A nanobody against Buchnera CyaY

The starting design was a 121-residue nanobody modelled against the iron-sulfur cluster assembly protein CyaY from Buchnera, lying across several target strands and their adjoining loops. All structures and outcomes here were computed, with no experimental backing.

Target: MKKKLNTKKENNNFYILVNDLFLKIEDNLNLYENEIDIDYEIQDYVMTITFSNKTLIIINKQEPLQQIWLATMQNGYHFDYKNNQWICNRSNKNFWEIFENACSIQSNKDLIFCKK

Starting nanobody: QVQLVESGGGSVQAGGSLRLSCAASGVIRGILTAGWFRQAPGKQREFVAAIFVPLDKTYYADSVKGRFTITRDNAKNTMYLQMDSLKPEDTAVYYCNAHIYDAEGYLDLYWGQGTQVTVSS

Predicted complex (target, then binder):
Amino acid sequence: MKKKLNTKKENNNFYILVNDLFLKIEDNLNLYENEIDIDYEIQDYVMTITFSNKTLIIINKQEPLQQIWLATMQNGYHFDYKNNQWICNRSNKNFWEIFENACSIQSNKDLIFCKK
Amino acid sequence: QVQLVESGGGSVQAGGSLRLSCAASGVIRGILTAGWFRQAPGKQREFVAAIFVPLDKTYYADSVKGRFTITRDNAKNTMYLQMDSLKPEDTAVYYCNAHIYDAEGYLDLYWGQGTQVTVSS
């Protein structure tokens, strides 16, 4: 019973953290709406971002693994939530470092995201 | 090891058609995205077409809309680019790419080696 209760609480916390991440992503993208032509949509916890050059960035949750997955034109990445951050499990880089860089490359503009 | 292998490039006269193929080899768990880019001599690599697989949603560069069609065959892990009404400005090396879940479940971006398409007037 204790294991099941901890697992359910961890899953609810995971959804809160994912929702918070998606809201922060939206806020940062909206700050640039007048400078770059970006479209994004969210369906079933999958965010798809389309840049003016028609390249994509895709962010989605992987609930069984408690991870966020990110697909960019540079690579694919898996993030664990630890130390109050989403951390890439292969490079140890923070999500925002990777995502900000990908958005800058794919928009051909130096983007700096403030709401992290 | 996962690799992407292009085929179907070649030479054709303006107004003609070609069909490019991009096959994923190796053991994979699935494909998240697949697409085509092209690069003409002295130019930057540019987007041509893509599929976001979970929603089967396609995207095209404005320069190829209505002339090119991207499709895929899930059973063969193969993506196609049907290129119709070809113009000399379509001359380029065409590269496929894909975000693929490998056998261990890792999501990575893979590129093919490229296939030459030449359209003569």

Numbering runs sequentially along each chain, without an antibody scheme. In CDR2, F52 and Y59 covered target V46, I58 and L56, while K57 formed a salt bridge with target E41. In CDR3, H99, Y101, L107 and L109 spread over the target's stretch from W69 to H78, and Y106 and D108 met target R90. Framework residues F37 and W111 rested against target M73, and F47 against target K54. Each round mutated the baseline, the best design so far.

Round 1. L107S, in CDR3, was a large predicted loss for binding. The leucine had lain against target G76 and H78, with a backbone hydrogen bond to the latter. The variant could not be placed reliably on the target, perhaps because serine is too small to cover that patch.

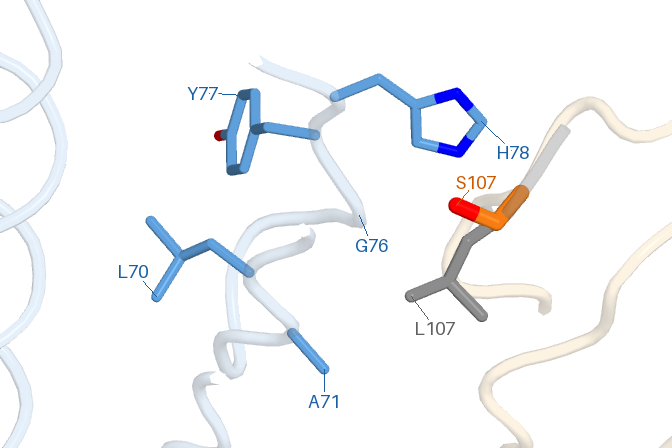
L107S near target G76 and H78, with the variant laid onto the earlier pose (old side chain gray, new orange, target blue). Only one of the repeated predictions is pictured each time, with dashes for its possible hydrogen bonds; only those that persist from model to model count as bonds in the text.

Round 2. T33L, in CDR1, left the nanobody a much stronger predicted binder. Threonine had only grazed target I58, whereas leucine reached both L56 and I58 there, probably burying more hydrophobic surface. Binder L32 and L107 also gained contact with target W69, and binder G105 made a backbone hydrogen bond to target H78. This became the baseline.

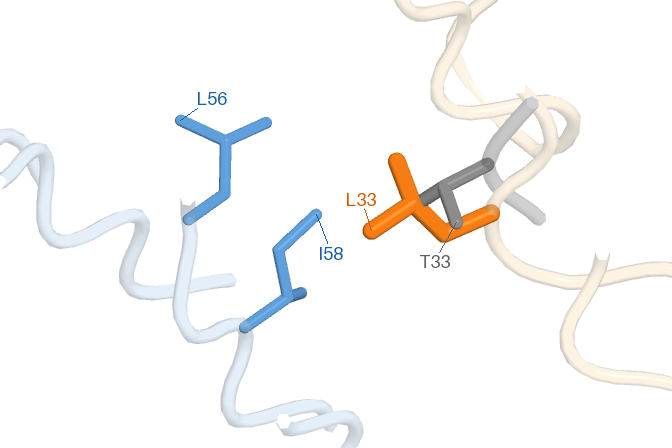
T33L beside target L56 and I58.

Round 3. With Y59V in CDR2, the modelled target was engaged far worse than by the baseline. Tyrosine had covered target T48 and L56 and hydrogen-bonded to T48. Valine touched target K54 and L56 but lost T48, suggesting that this position needed a longer reach. The mutation was dropped.

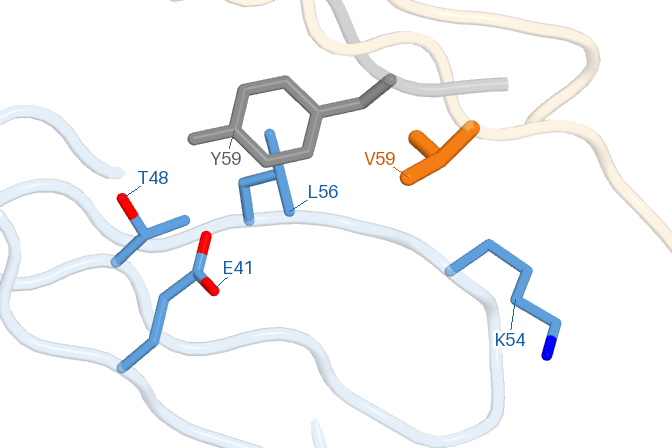
Y59V with target E41, T48, K54 and L56.

Round 4. The computed verdict on L109F, in CDR3, was strongly detrimental. Leucine had fitted against target M73 and N75, with a backbone hydrogen bond to N75. Phenylalanine touched target Q74 and N75 but lost M73 and that bond. The pose shifted and CDR2 left target V46, as though the ring could not fit the original arrangement.

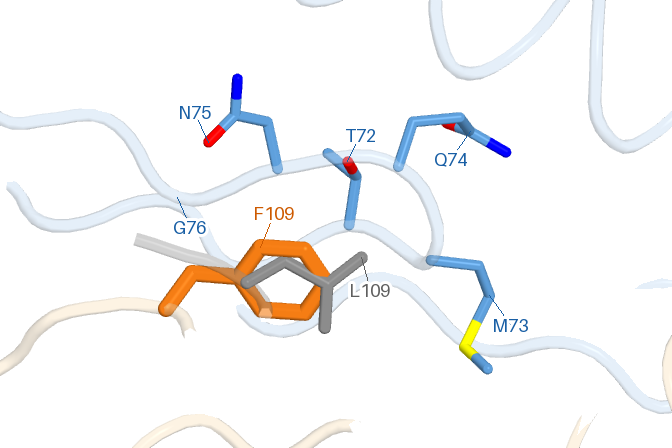
L109F against the target's T72 to G76 segment.

Round 5. With L107I swapped in, the design was predicted to bind much like the baseline. Isoleucine kept the contacts with target W69 and G76 and added H78, and the backbone hydrogen bond moved from target G76 to H78. The two isomers apparently filled the site comparably. Leucine was retained.

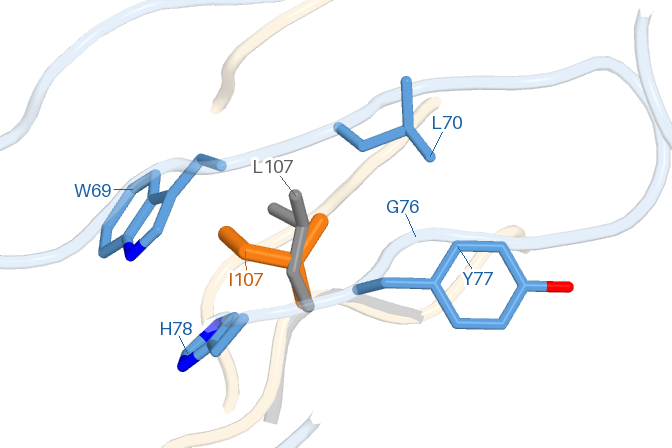
L107I with target W69, G76 and H78.

Round 6. L109H was a large loss for predicted binding. No dependable pose emerged to replace the leucine's hold on target M73 and N75. As with phenylalanine, a flat ring may have been a poor substitute for a branched aliphatic chain.

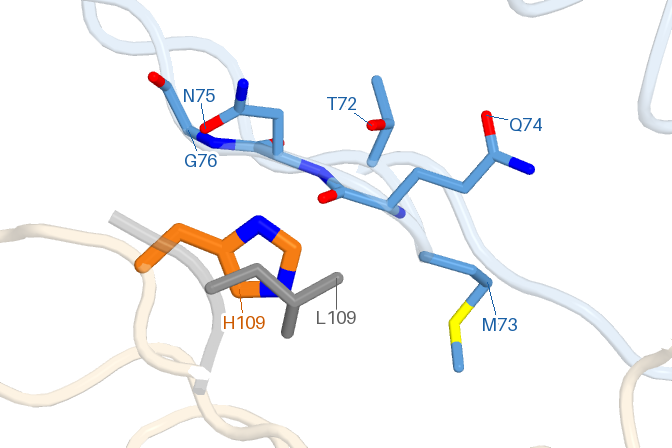
L109H beside target M73, Q74 and N75.

Round 7. A50M, in CDR2, left a much weaker binder in the prediction. Alanine had brushed target L56, and methionine reached both L56 and M73 of the target. However, binder L32 lost target W69, binder L55 lost target V46, and binder Y59 lost its hydrogen bond to target T48. The added bulk probably disturbed the surrounding fit.

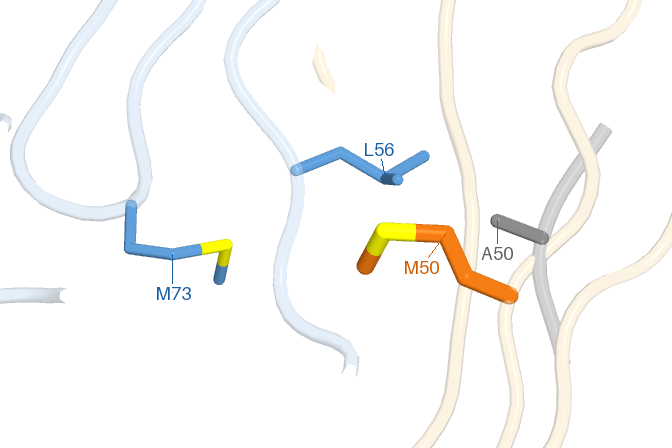
A50M with target L56 and M73.

Round 8. With H99S and Y106S in CDR3, predicted engagement was far worse than the baseline's. Histidine had touched target A71 and hydrogen-bonded to the backbone of target T72 and N75, while tyrosine had leaned on target R90. The variant's placement was too uncertain to read contacts from, and either truncation could have been responsible.

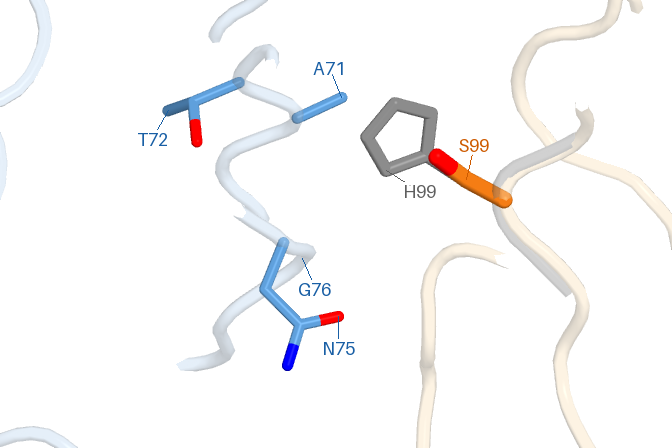
H99S near target A71, T72, N75 and G76, with the variant laid onto the earlier pose.

Round 9. H99Q with L107M was computed to be strongly detrimental. Glutamine preserved the histidine's hydrogen bonds. Methionine stayed on target G76 but traded W69 for H78, and its backbone bonded to target R90 instead of G76. Binder L109 lost target M73, and binder G105 and D108 lost hydrogen bonds. CDR3 seemed to have settled less well, though neither mutation could be singled out.

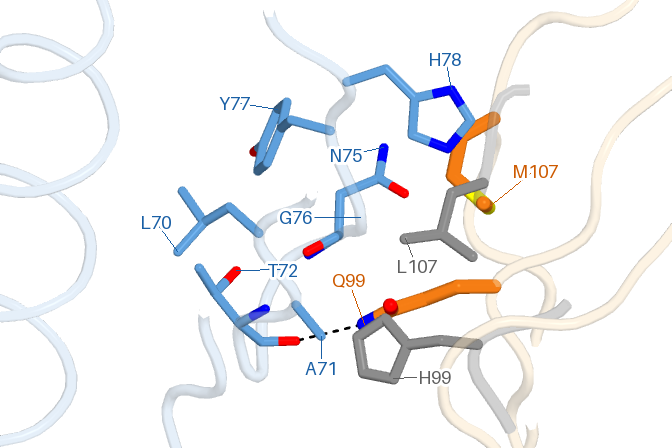
L107M and H99Q with target A71, T72, N75, G76 and H78.

Round 10. Swapping in A50V and L107H gave a far weaker predicted binder. Alanine had sat lightly by target L56, and leucine against target W69 and G76, but the variant found no trustworthy pose. Crowding at binder position 50 would fit round 7, although the histidine might equally have been the cause.

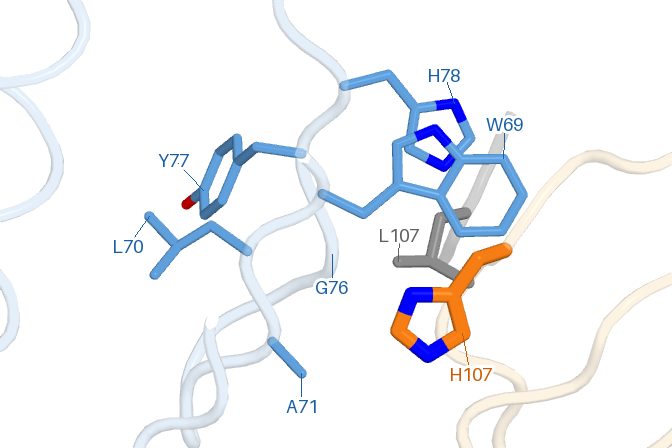
L107H near target W69, G76 and H78.

Round 11. L32Y in CDR1 with D102T in CDR3 was a predicted gain for binding. Leucine had touched only target W69. Tyrosine kept that contact, extended to target A71 and N60, and hydrogen-bonded to N60. Binder position 102 made no lasting contact before or after, so the ring was the likelier contributor, though it was not tested alone. Both mutations entered the baseline.

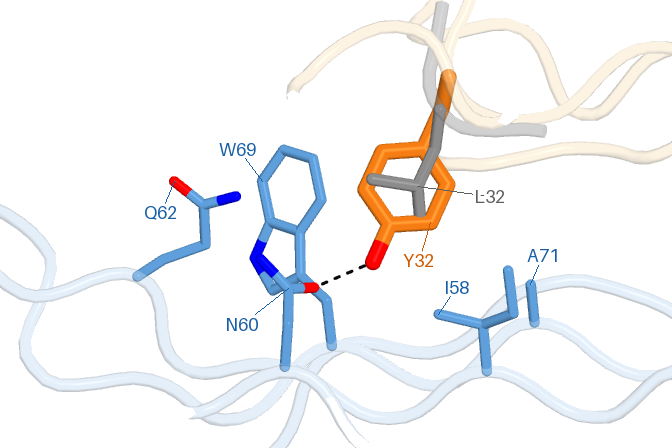
L32Y with target N60, W69 and A71.

Round 12. Y106E with L109N left the design a much weaker binder in the model. Glutamate stayed against target R90 and added a salt bridge. Asparagine hydrogen-bonded to the backbone of target M73 and held on to N75, but gave up the leucine's packing against target M73 and Q74. The new polar bonds may not have repaid that loss of nonpolar contact.

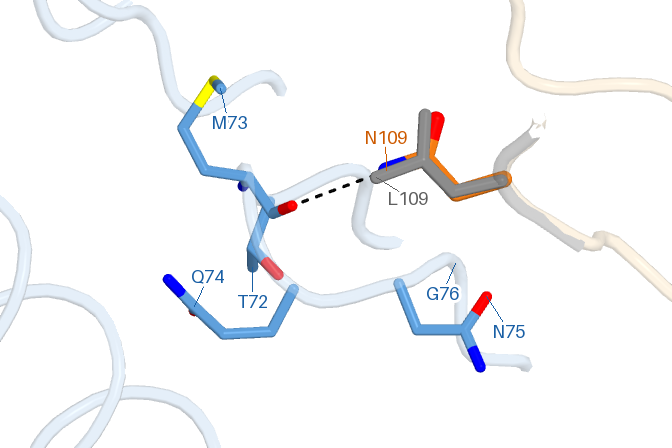
L109N along the target's T72 to G76 segment.

Round 13. With Y32F and Y59W in place, the target was predicted to be engaged about as well as by the baseline. Both new rings kept the old packing, F32 against target N60, W69 and A71, and W59 against target T48 and L56. The hydrogen bonds to target N60 and T48 disappeared, suggesting that aromatic coverage mattered more than the hydroxyls. Both tyrosines stayed.

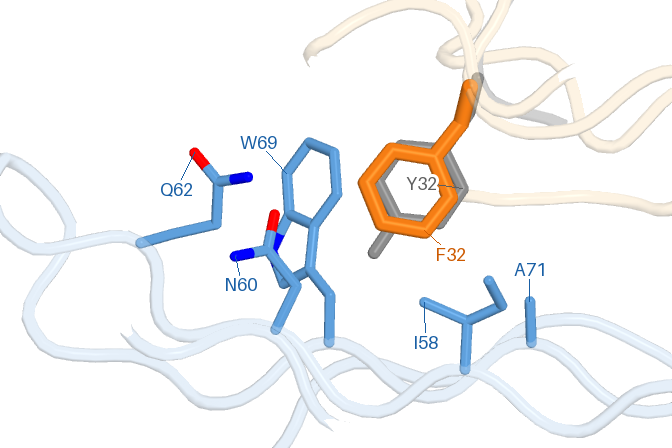
Y32F with target N60, W69 and A71.

Round 14. The computed effect of K57Y with Y106D was inconsequential. Lysine had formed a salt bridge with target E41 and a hydrogen bond to target Q43. Tyrosine instead lay against target Q43 and V46 and bonded to target D44, while aspartate gained a salt bridge with target R90. These exchanges may have balanced out, and neither was kept.

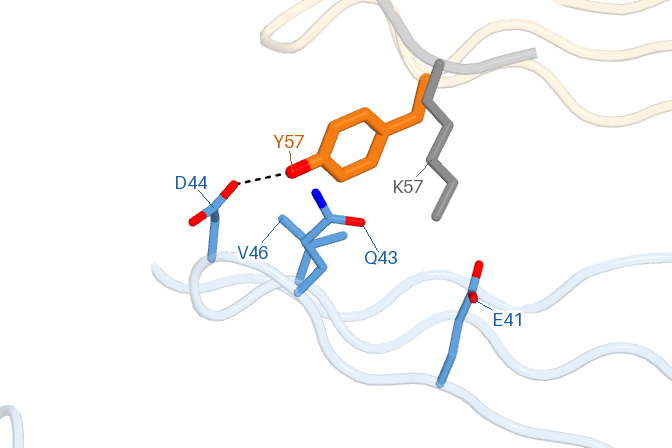
K57Y with target E41, Q43, D44 and V46.

Round 15. With Y101I and L107D swapped in, both in CDR3, the design ended up a stronger predicted binder. Isoleucine kept target W69 but released H78. Aspartate kept target G76 and H78, left W69, and moved its backbone hydrogen bond from target G76 to R90. The contacts did not clearly explain the gain, since several were lost elsewhere too. Both mutations joined the baseline.

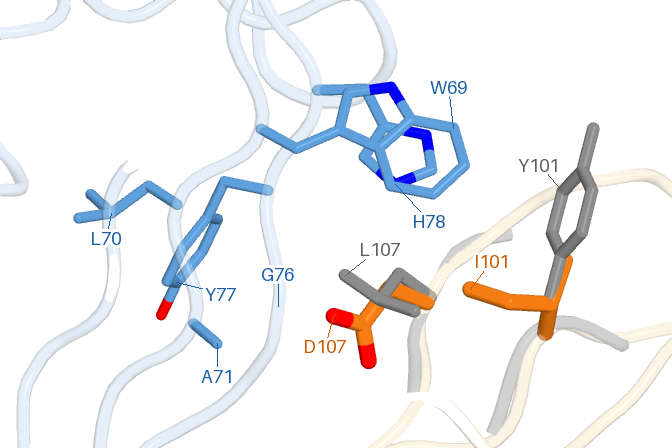
L107D and Y101I with target W69, G76 and H78.

Round 16. Y32R with I101E was a large predicted loss for binding. Arginine preserved the tyrosine's contacts with target N60 and W69, but glutamate lost the isoleucine's hold on W69. Binder D107 also parted from target G76 and R90. Charged groups plausibly suited the tryptophan's surroundings less well than the side chains they replaced.

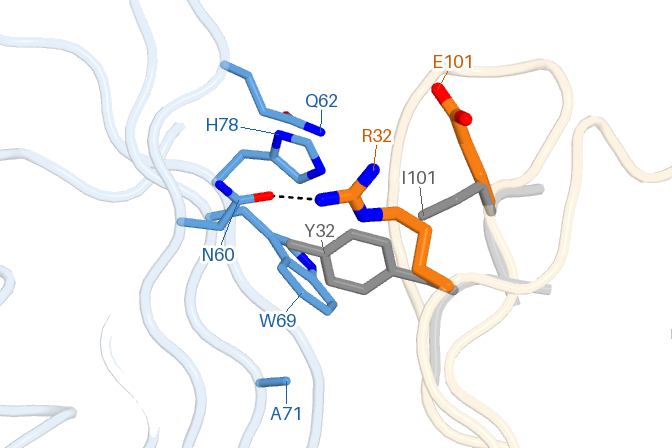
Y32R and I101E near target N60, W69 and H78.

Round 17. Y59P with D108R left the nanobody a far weaker predicted binder. Proline, like valine earlier, touched target K54 and L56 but lost T48. In CDR3, arginine replaced the aspartate's salt bridge to target R90 with a close approach of like charges. Either change could have hurt, and both CDR1 and CDR2 lost further contacts.

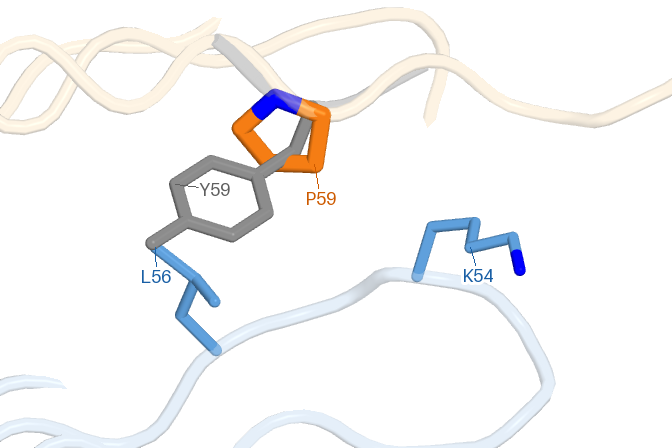
Y59P near target K54 and L56, with the old binder laid onto the new pose.

Round 18. With I101W and Y106D in place, modelled engagement fell far below the baseline's. Tryptophan still touched target W69, but aspartate only skimmed target R90, where tyrosine had packed, and binder L109 lost target Q74. Y106D had been tolerated in round 14, so the bulky indole may have unsettled the loop, although the baseline had also changed since then.

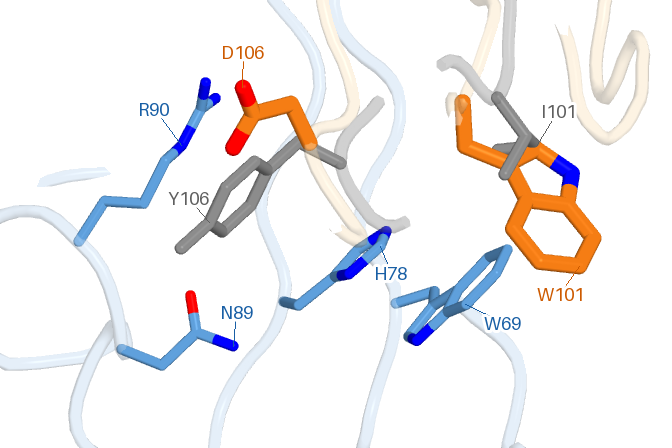
Y106D and I101W with target W69, H78, N89 and R90.

Round 19. The computed verdict on Y32F with D108G was detrimental. Phenylalanine touched target N60 and W69 without the tyrosine's hydrogen bond. Glycine removed the salt bridge to target R90, and its neighbours, binder D107 and L109, lost their backbone hydrogen bonds to the target. Because Y32F had been tolerated in round 13, D108G was the likelier cause.

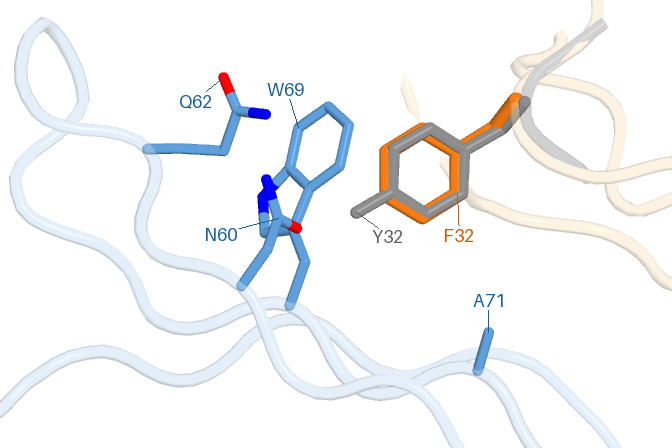
Y32F with target N60, Q62, W69 and A71.

The best design overall came from round 15 and carried L32Y, T33L, Y101I, D102T and L107D. It was predicted to bind far better than the start, with a confidently modelled interface.

Final nanobody: QVQLVESGGGSVQAGGSLRLSCAASGVIRGIYLAGWFRQAPGKQREFVAAIFVPLDKTYYADSVKGRFTITRDNAKNTMYLQMDSLKPEDTAVYYCNAHIITAEGYDDLYWGQGTQVTVSS

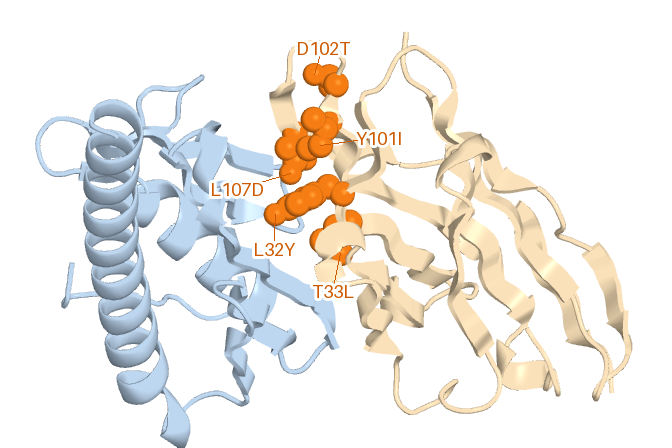
The final complex, target pale blue and binder pale orange, with side chains that differ from the start shown as orange spheres.

On the target's strands, the predictions favored nonpolar cover. Binder position 33 did best with leucine against target I58, the only gain traced to a single mutation. Aromatics suited binder position 32, by target N60 and W69, and position 59, over target T48 and L56. Isoleucine at binder position 101 served target W69, while F52 and L55 covered target V46.

Around the target's loops, the predictions favored keeping binder H99 by the backbone of target T72, L109 against target M73 to N75, and an acidic residue at 108 facing target R90. Binder position 107, over target G76 and H78, accepted leucine, isoleucine or, alongside Y101I, aspartate, so moderate size seemed to matter more than hydrophobicity.

The clearest things to avoid in the binder were serine at 107, valine at 59, methionine at 50 and rings at 109. Designs with glutamate or tryptophan at 101, or without the acid at 108, also fared poorly in the predictions, though those changes were only tried in pairs.